The target is a rubrerythrin diiron-binding domain-containing protein from Archaeoglobus.

Target sequence: MEDKILILKGIIEKAYRIEAGFENEAYFHGFIEVLDDEQKRVLLKLIMDSEKHKITLEKLAKILGFELSKPEEIKFSYDDKRIFNEIYELEITAKILYEQISERFADILGENVEIFKELAREEEMHAKLVEKYVDRTLRIV

Starting nanobody, numbered sequentially along the chain: QVQLQESGGGLVQPGGSLRLSCAASGSKFPIFVFGWYRQPPGKQREWVATIGSNGFIIYADSVKGRFAISRDNAKNTVYLQMNDLKPEDTAVYYCNAHLRSRKSWGQGTQVTVSS

Predicted structure:
Amino acid sequence: MEDKILILKGIIEKAYRIEAGFENEAYFHGFIEVLDDEQKRVLLKLIMDSEKHKITLEKLAKILGFELSKPEEIKFSYDDKRIFNEIYELEITAKILYEQISERFADILGENVEIFKELAREEEMHAKLVEKYVDRTLRIV
Amino acid sequence: QVQLQESGGGLVQPGGSLRLSCAASGSKFPIFVFGWYRQPPGKQREWVATIGSNGFIIYADSVKGRFAISRDNAKNTVYLQMNDLKPEDTAVYYCNAHLRSRKSWGQGTQVTVSS
């Protein structure tokens, strides 16, 4: 029981890090200036939705009896050709984490498991919104 | 359609090391996100680690500091270096691959950590 709650906390903390990663306004402010209007609209939607998800995780943590601490920062590139690839990978990772939470911890979560199932679906939708901007030819050096 | 083939599993003593590999075929493009999962005996499949094409990496707490995920984009292959293995690491290890919103799974490779 207690070990399972600690595992759940660890996964929630990793999802929280991803959701909080969109709060780097200095990085996103400079990057927004080079995006077209459609790309800006998509990015702003993701930022707004990630703030809602962050707040949801904070509320759920309190219900589960723990606090979420300041997360380790996520480093983004300064390359406008890479930002949507980076966002896509974060959205897929968040989906993975929310699926793990909903699949493994229903006994602890009770009715709150449905919140994580919906979060997973929202991250899939975010991935779909950005995938047309993902450059398939980029290589890691 | 992406096909995944795991290899490198086996029997190892506690404290030992293994390196798992997972090769993706059937895609002209690098896989965007690779993941490793494991299914311990009698338990649900659990996430282990994730690596993006740009080098973003995240680990489950139970393996952080002991396991290292890496990838070779030219070979479309993901690796899991497992060090300081413990009996609780005994599981069938699966890789998966995300190309856009689709995901594919391998068949799994058995890792057994036992004296």
């Amino acid at each position: 029981m207690e070990d399972k709650i600690l595992i759940l906390k660890g996964i929630i903390e990793k999802a929280y890090r991803i959701e909080a990663g969109f709060e780097n306004e200095a990085y996103f402010h400079g990057f927004i200036e080079v995006l077209d209007d459609e790309q800006k609209r998509v990015l702003l939607k993701l930022i707004m939705d990630s703030e809602k998800h962050k707040i949801t995780l904070e509320k759920l943590a309190k219900i589960l009896g723990f606090e979420l601490s300041k997360p380790e920062e996520i480093k983004f590139s300064y390359d406008d050709k890479r930002i949507f690839n980076e966002i896509y990978e974060l959205e897929i990772t968040a989906k993975i984490l929310y699926e793990q939470i909903s699949e493994r911890f229903a006994d602890i979560l009770g009715e709150n498991v449905e919140i994580f199932k919906e979060l997973a679906r929202e991250e899939e939708m975010h991935a779909k919104l950005v995938e047309k901007y993902v450059d398939r030819t980029l290589r890691i050096v | 359609q992406v096909q995944l083939q795991e290899s490198g599993g086996g029997l190892v003593q506690p404290g030992g090391s293994l390196r798992l590999s997972c090769a993706a075929s059937g895609s002209k493009f690098p896989i965007f996100v690779f993941g490793w999962y494991r299914q311990p005996p009698g338990k649900q499949r659990e996430w282990v680690a994730t690596i993006g094409s740009n080098g973003f990496i995240i680990y489950a707490d139970s393996v952080k500091g002991r396991f290292a995920i890496s990838r070779d984009n030219a070979k479309n292959t993901v690796y899991l270096q497992m060090n300081d293995l413990k009996p609780e690491d005994t599981a069938v290890y699966y890789c998966n691959a995300h190309l856009r919103s689709r995901k594919s799974w391998g068949q799994g490779t058995q890792v057994t950590v036992s004296s």

All structures and binding effects described here were predicted, and none were measured.

The first mutant combined F29A in CDR1 with N54K and I58G in CDR2, and came out far behind the starting design in the prediction. The binder's Phe29, Asn54 and Ile58 had rested against the target's Arg136, Glu86 and Lys14, respectively. Trimming two large side chains may have removed useful packing, but no reliable binding pose emerged to confirm this.

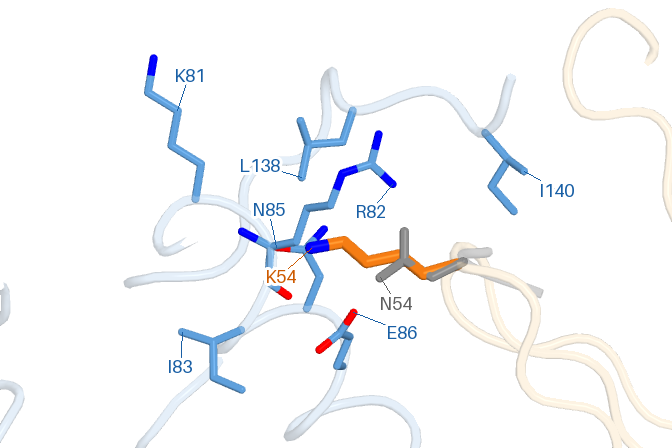
N54K, overlaid on the earlier pose near the target's Arg82, Asn85 and Glu86, with the old side chain gray, the new one orange and target residues blue. Throughout, dashed lines are the polar contacts of just the one model drawn; the text goes by what most predictions agree on, which may be fewer bonds.

S53R in CDR2, with H98Y and R100V in CDR3, was predicted to be very harmful. The binder's Ser53 had hydrogen-bonded to the target's Glu89, while His98 lay against target Ile92 and Arg100 against target Glu131 and Arg136. The mutant could not be placed with confidence, and the starting design remained the current lead.

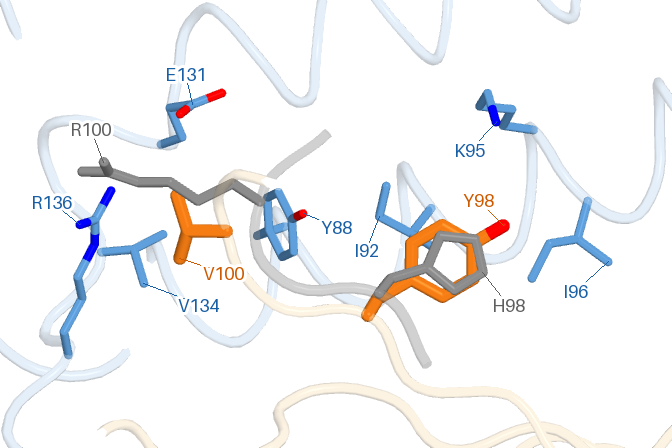
R100V and H98Y beside the target's Tyr88, Ile92, Glu131 and Arg136.

Pairing P30I in CDR1 with L99Q in CDR3 put the next mutant far ahead in the prediction, making it the current lead. The binder's Pro30 had only grazed the target's Arg136, whereas Ile30 packed against target Thr137 and Arg139 and formed a backbone hydrogen bond with Thr137. The binder's Lys28 also paired with the backbone of Arg139. Replacing proline frees a backbone NH and relaxes the chain, which may have let CDR1 align with this target loop. Position 99 stayed marginal to the interface, although the substitutions were not tested separately.

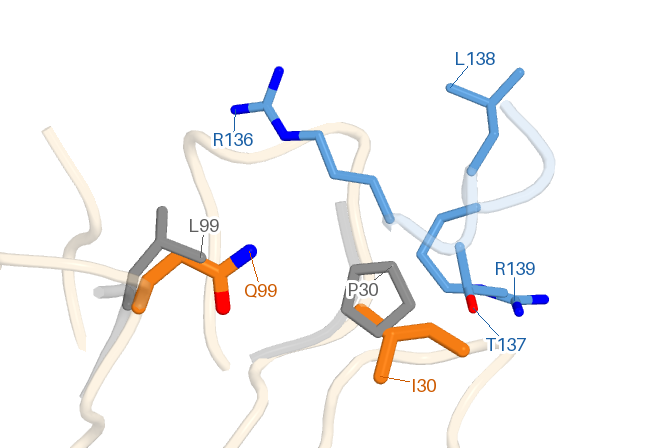
P30I and L99Q, with the target's loop from Arg136 to Arg139.

F32W in CDR1, Y59Q in CDR2 and K103N in CDR3 together came out far behind in the prediction. The binder's Phe32 had sat against the target's Tyr88 and Val134, where tryptophan may have been too bulky. Its Tyr59 had made little contact, and its Lys103 had been near the like-charged target Lys95. Without a dependable pose, the cause remained uncertain.

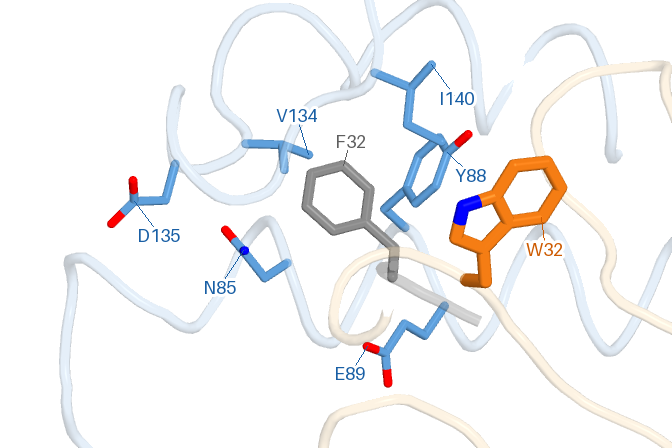
F32W among the target's Tyr88, Glu89 and Val134.

A mutant carrying K28E, I58Y and R100W, one in each CDR, also fell far behind in the prediction. The binder's Glu28 gained a salt bridge to the target's Arg139, Tyr58 moved from target Lys14 to Ile18 and Thr93, and Trp100 kept arginine's contacts without its charge. However, the binder's Ile30 lost its backbone bond and packing with target Thr137, suggesting that disturbed loop pairing outweighed the gains.

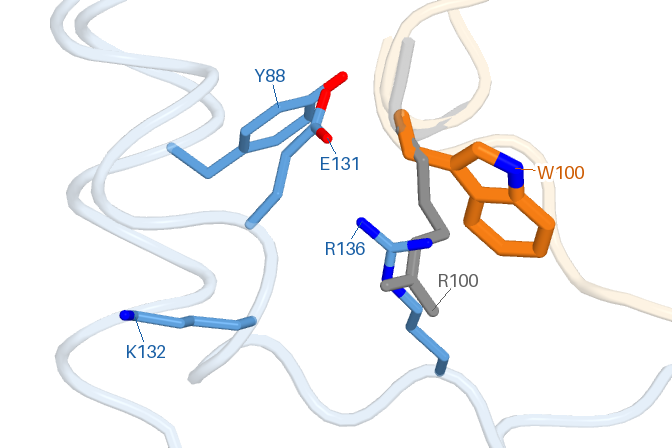
R100W near the target's Tyr88, Glu131 and Arg136.

F32R alone was predicted to be helpful and joined the current lead. The binder's Arg32 kept phenylalanine's packing on the target's Tyr88 and Val134, while adding a salt bridge to Glu89 and hydrogen bonds to Thr137 and the Asp135 backbone. A long side chain with a positive tip apparently suited this site, where nonpolar surface adjoins an acid and backbone carbonyls.

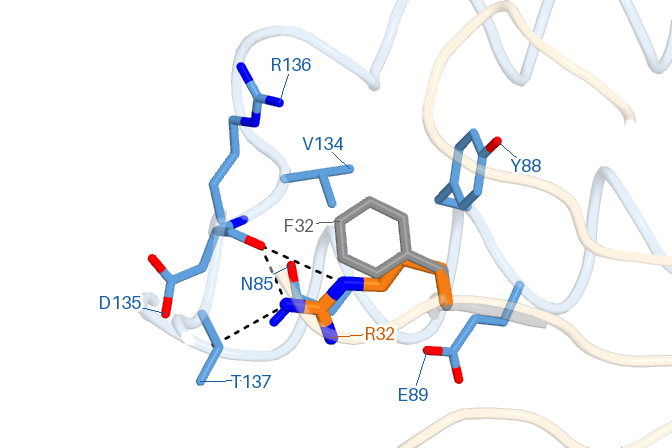
F32R between the target's Tyr88, Glu89, Asp135 and Thr137.

The combination of F29L, R32L and R100V came out behind in the prediction. The binder's Leu32 still touched the target's Tyr88 and Val134 but could not make arginine's polar bonds, a plausible reason for the decline. In addition, the binder's Leu29 gave up target Thr137 and Leu138 for Arg139, and its Val100 lost the backbone bond to target Tyr88.

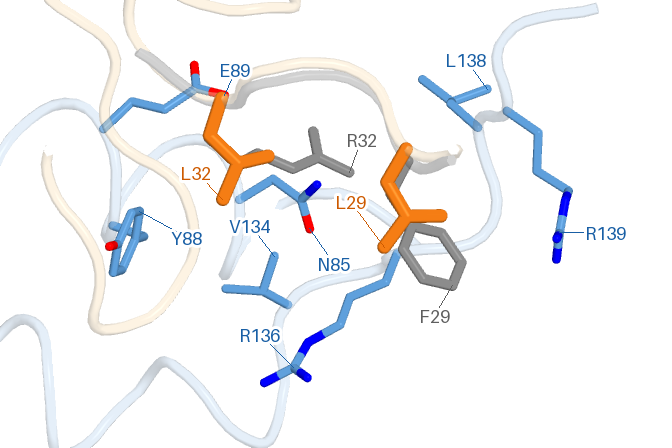
R32L and F29L near the target's Tyr88, Glu89, Arg136 and Arg139.

S53K and N54K in CDR2, together with Q99V in CDR3, were predicted to be strongly harmful, and yielded no trustworthy pose. The binder's Asn54 and Gln99 had hardly engaged the target, so suspicion fell on replacing its Ser53, the hydrogen-bond partner of target Glu89.

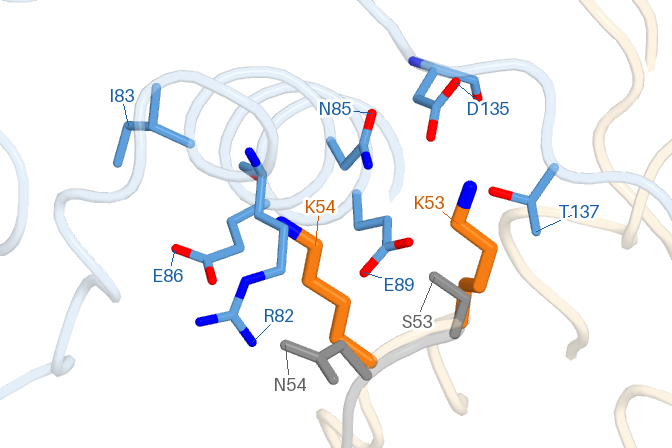
S53K and N54K, overlaid on the earlier pose near the target's Asn85, Glu86 and Glu89.

With I30H in CDR1 and T50S and G52L in CDR2, the mutant finished far behind in the prediction. It replaced the binder's isoleucine against target Thr137 and Arg139, and put a bulky leucine where glycine had skimmed target Glu89. The binder's Thr50 had contributed little contact. Lost packing or crowding could have been responsible, but the pose was too uncertain to tell.

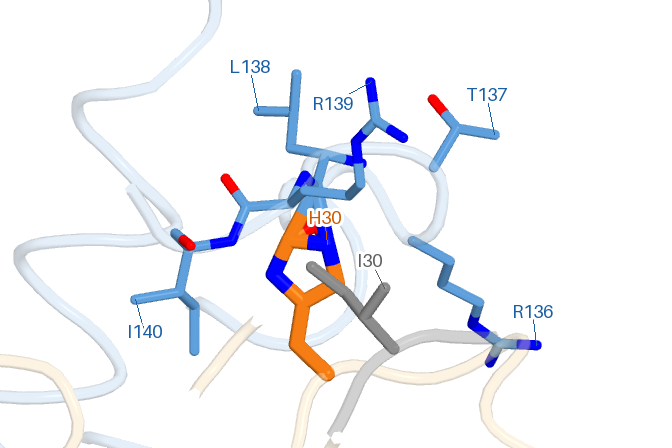
I30H alongside the target's Thr137, Leu138 and Arg139.

S53R by itself was predicted to be very harmful, leaving no convincing pose. The binder's Ser53 had bonded to the target's Glu89 through both backbone and side chain. Although arginine complements glutamate in charge, this position seemed to need a small hydrogen-bonding group at close range. That could also account for the earlier mutants with arginine or lysine here.

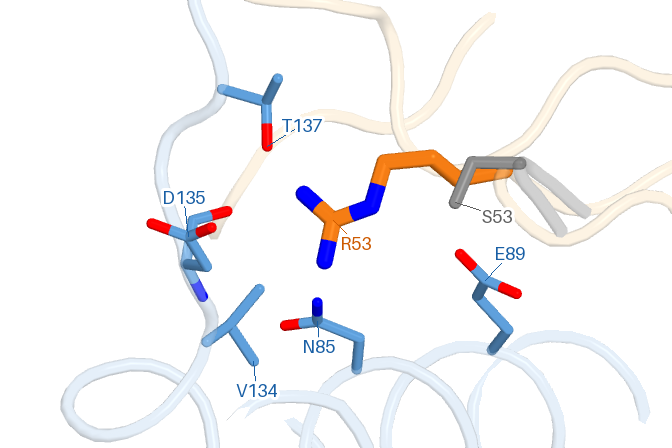
S53R, overlaid on the earlier pose near the target's Asn85 and Glu89.

The single CDR2 substitution Y59W came out behind in the prediction. Both rings only brushed the target's Lys14. Elsewhere, the binder's Arg45 lost a backbone bond to target Gln100 and its Thr50 gained contact with target Thr93, but these shifts did not clearly explain the result.

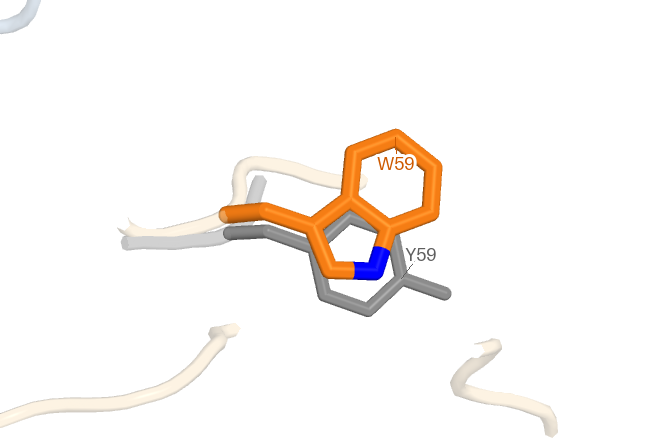
Y59W, with no target residue close enough to be drawn.

Combining S53Y, Y59W and H98I was predicted to do great harm, and the binding mode was unresolved. The mutant again enlarged the binder's Ser53, included a substitution already unfavorable alone, and removed the binder's histidine from the target's Ile92 and Ile96. The effect of H98I could not be separated from the others.

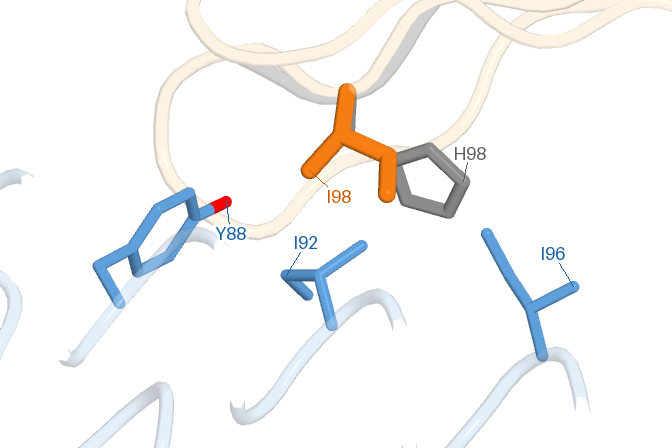
H98I, overlaid on the earlier pose beside the target's Tyr88, Ile92 and Ile96.

F29E, N54F and R100V together came out ahead in the prediction, and all were carried forward. The binder's Glu29 formed a salt bridge with the target's Arg136, while Val100 removed a positive charge near that arginine and packed against it, Glu131 and Val134 of the target. The binder's Phe54 spread over target Asn85, Glu86, Glu89 and Ile140, where asparagine had made little contact. Better charge matching and added packing probably offset the binder's lost backbone bonds to target Arg139. R100V had also appeared in two losing mutants, so its own contribution was unclear.

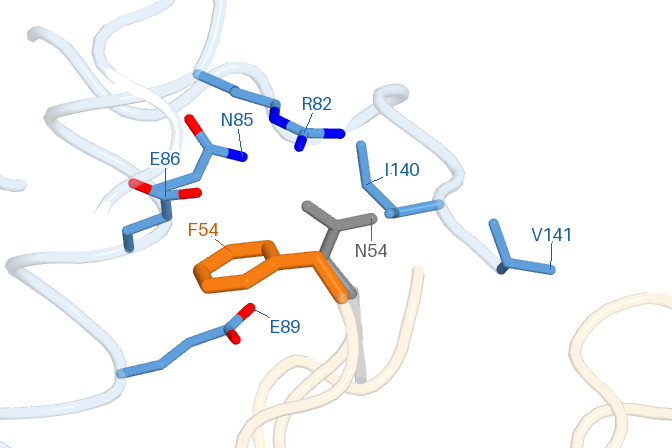
N54F against the target's Asn85, Glu86, Glu89 and Ile140.

R32K, G52T and S101G, one in each CDR, were jointly predicted to be helpful and gave a new current lead. The binder's Lys32 lacked arginine's salt bridge to target Glu89, but still packed there and hydrogen-bonded to the target backbone at Asp135 and Arg136. The binder's Thr52 added packing on Glu89 that glycine had not provided, and its Gly101 kept serine's backbone bond to target Tyr88. The binder's Ile30 also gained a backbone bond with Arg136, so a closer overall fit may explain the gain.

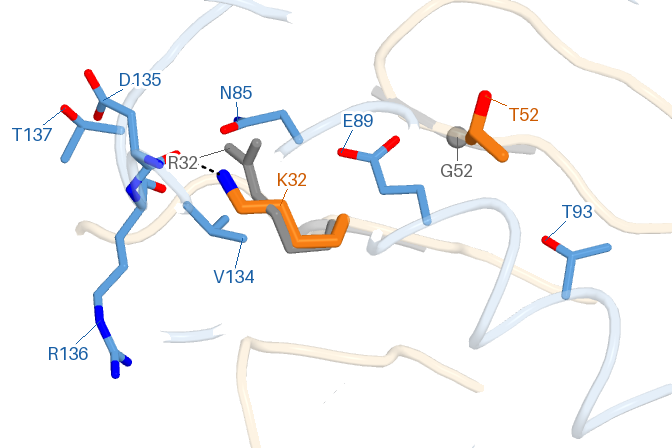
R32K and G52T near the target's Glu89, Asp135 and Arg136.

A mutant with V33P, I58D and G101T, again spanning the CDRs, came out far behind in the prediction and had no credible pose. The binder's Val33 had packed on target Glu89 and Ile92, and its Ile58 on target Thr93 and Leu97. Proline may have distorted the backbone, aspartate would have put charge on a largely nonpolar patch, and threonine could have strained the backbone bond to target Tyr88.

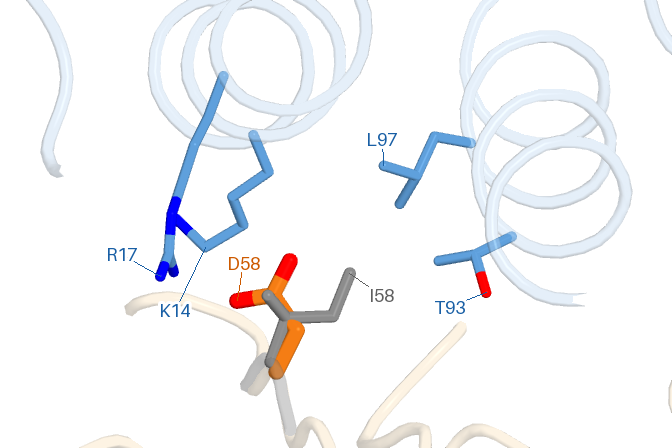
I58D, overlaid on the earlier pose near the target's Lys14, Thr93 and Leu97.

The best design therefore carried F29E, P30I, F32K, G52T, N54F, L99Q, R100V and S101G. It came out far ahead of the start in the prediction, with a confidently modelled interface.

Final sequence: QVQLQESGGGLVQPGGSLRLSCAASGSKEIIKVFGWYRQPPGKQREWVATITSFGFIIYADSVKGRFAISRDNAKNTVYLQMNDLKPEDTAVYYCNAHQVGRKSWGQGTQVTVSS

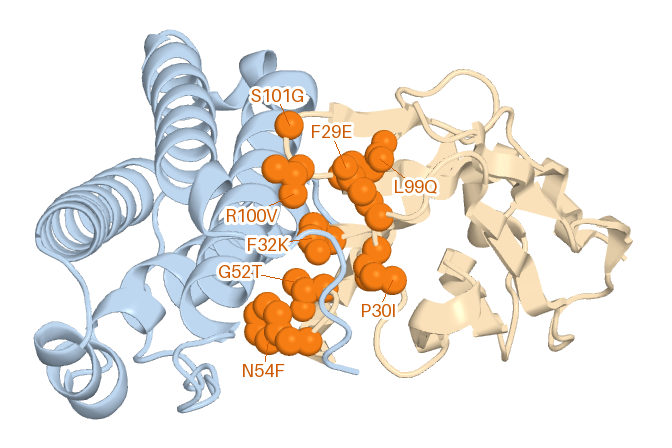
The final complex, with the target pale blue, the binder pale orange and side chains that differ from the start as orange spheres.

The predictions favored a binder that gripped both the target's helical face around Tyr88 and Glu89 and its loop from Asp135 to Arg139. In CDR1, this meant a residue such as isoleucine at 30, able to pack and pair with the loop backbone, and a long, positive side chain at 32. In CDR2, it meant a small serine at 53 to bond with target Glu89. Combined substitutions also supported threonine at 52, phenylalanine at 54, and glutamate at 29 with neutral valine at 100 around target Arg136.

The binder's Val33, Phe56, Ile58 and His98 supplied packing on the helices, and its Gln99 and Gly101 bonded through their backbones to target Tyr88. In the framework, Trp47 packed on target Leu97 and Gln100, while Glu46 and Asp61 formed salt bridges with target Arg104 and Lys14. The predictions argued most directly against arginine at binder position 53 and tryptophan at 59. Less certainly, they disfavored other large residues at 53, leucine or tryptophan at 32, and glycine, tyrosine or aspartate at 58.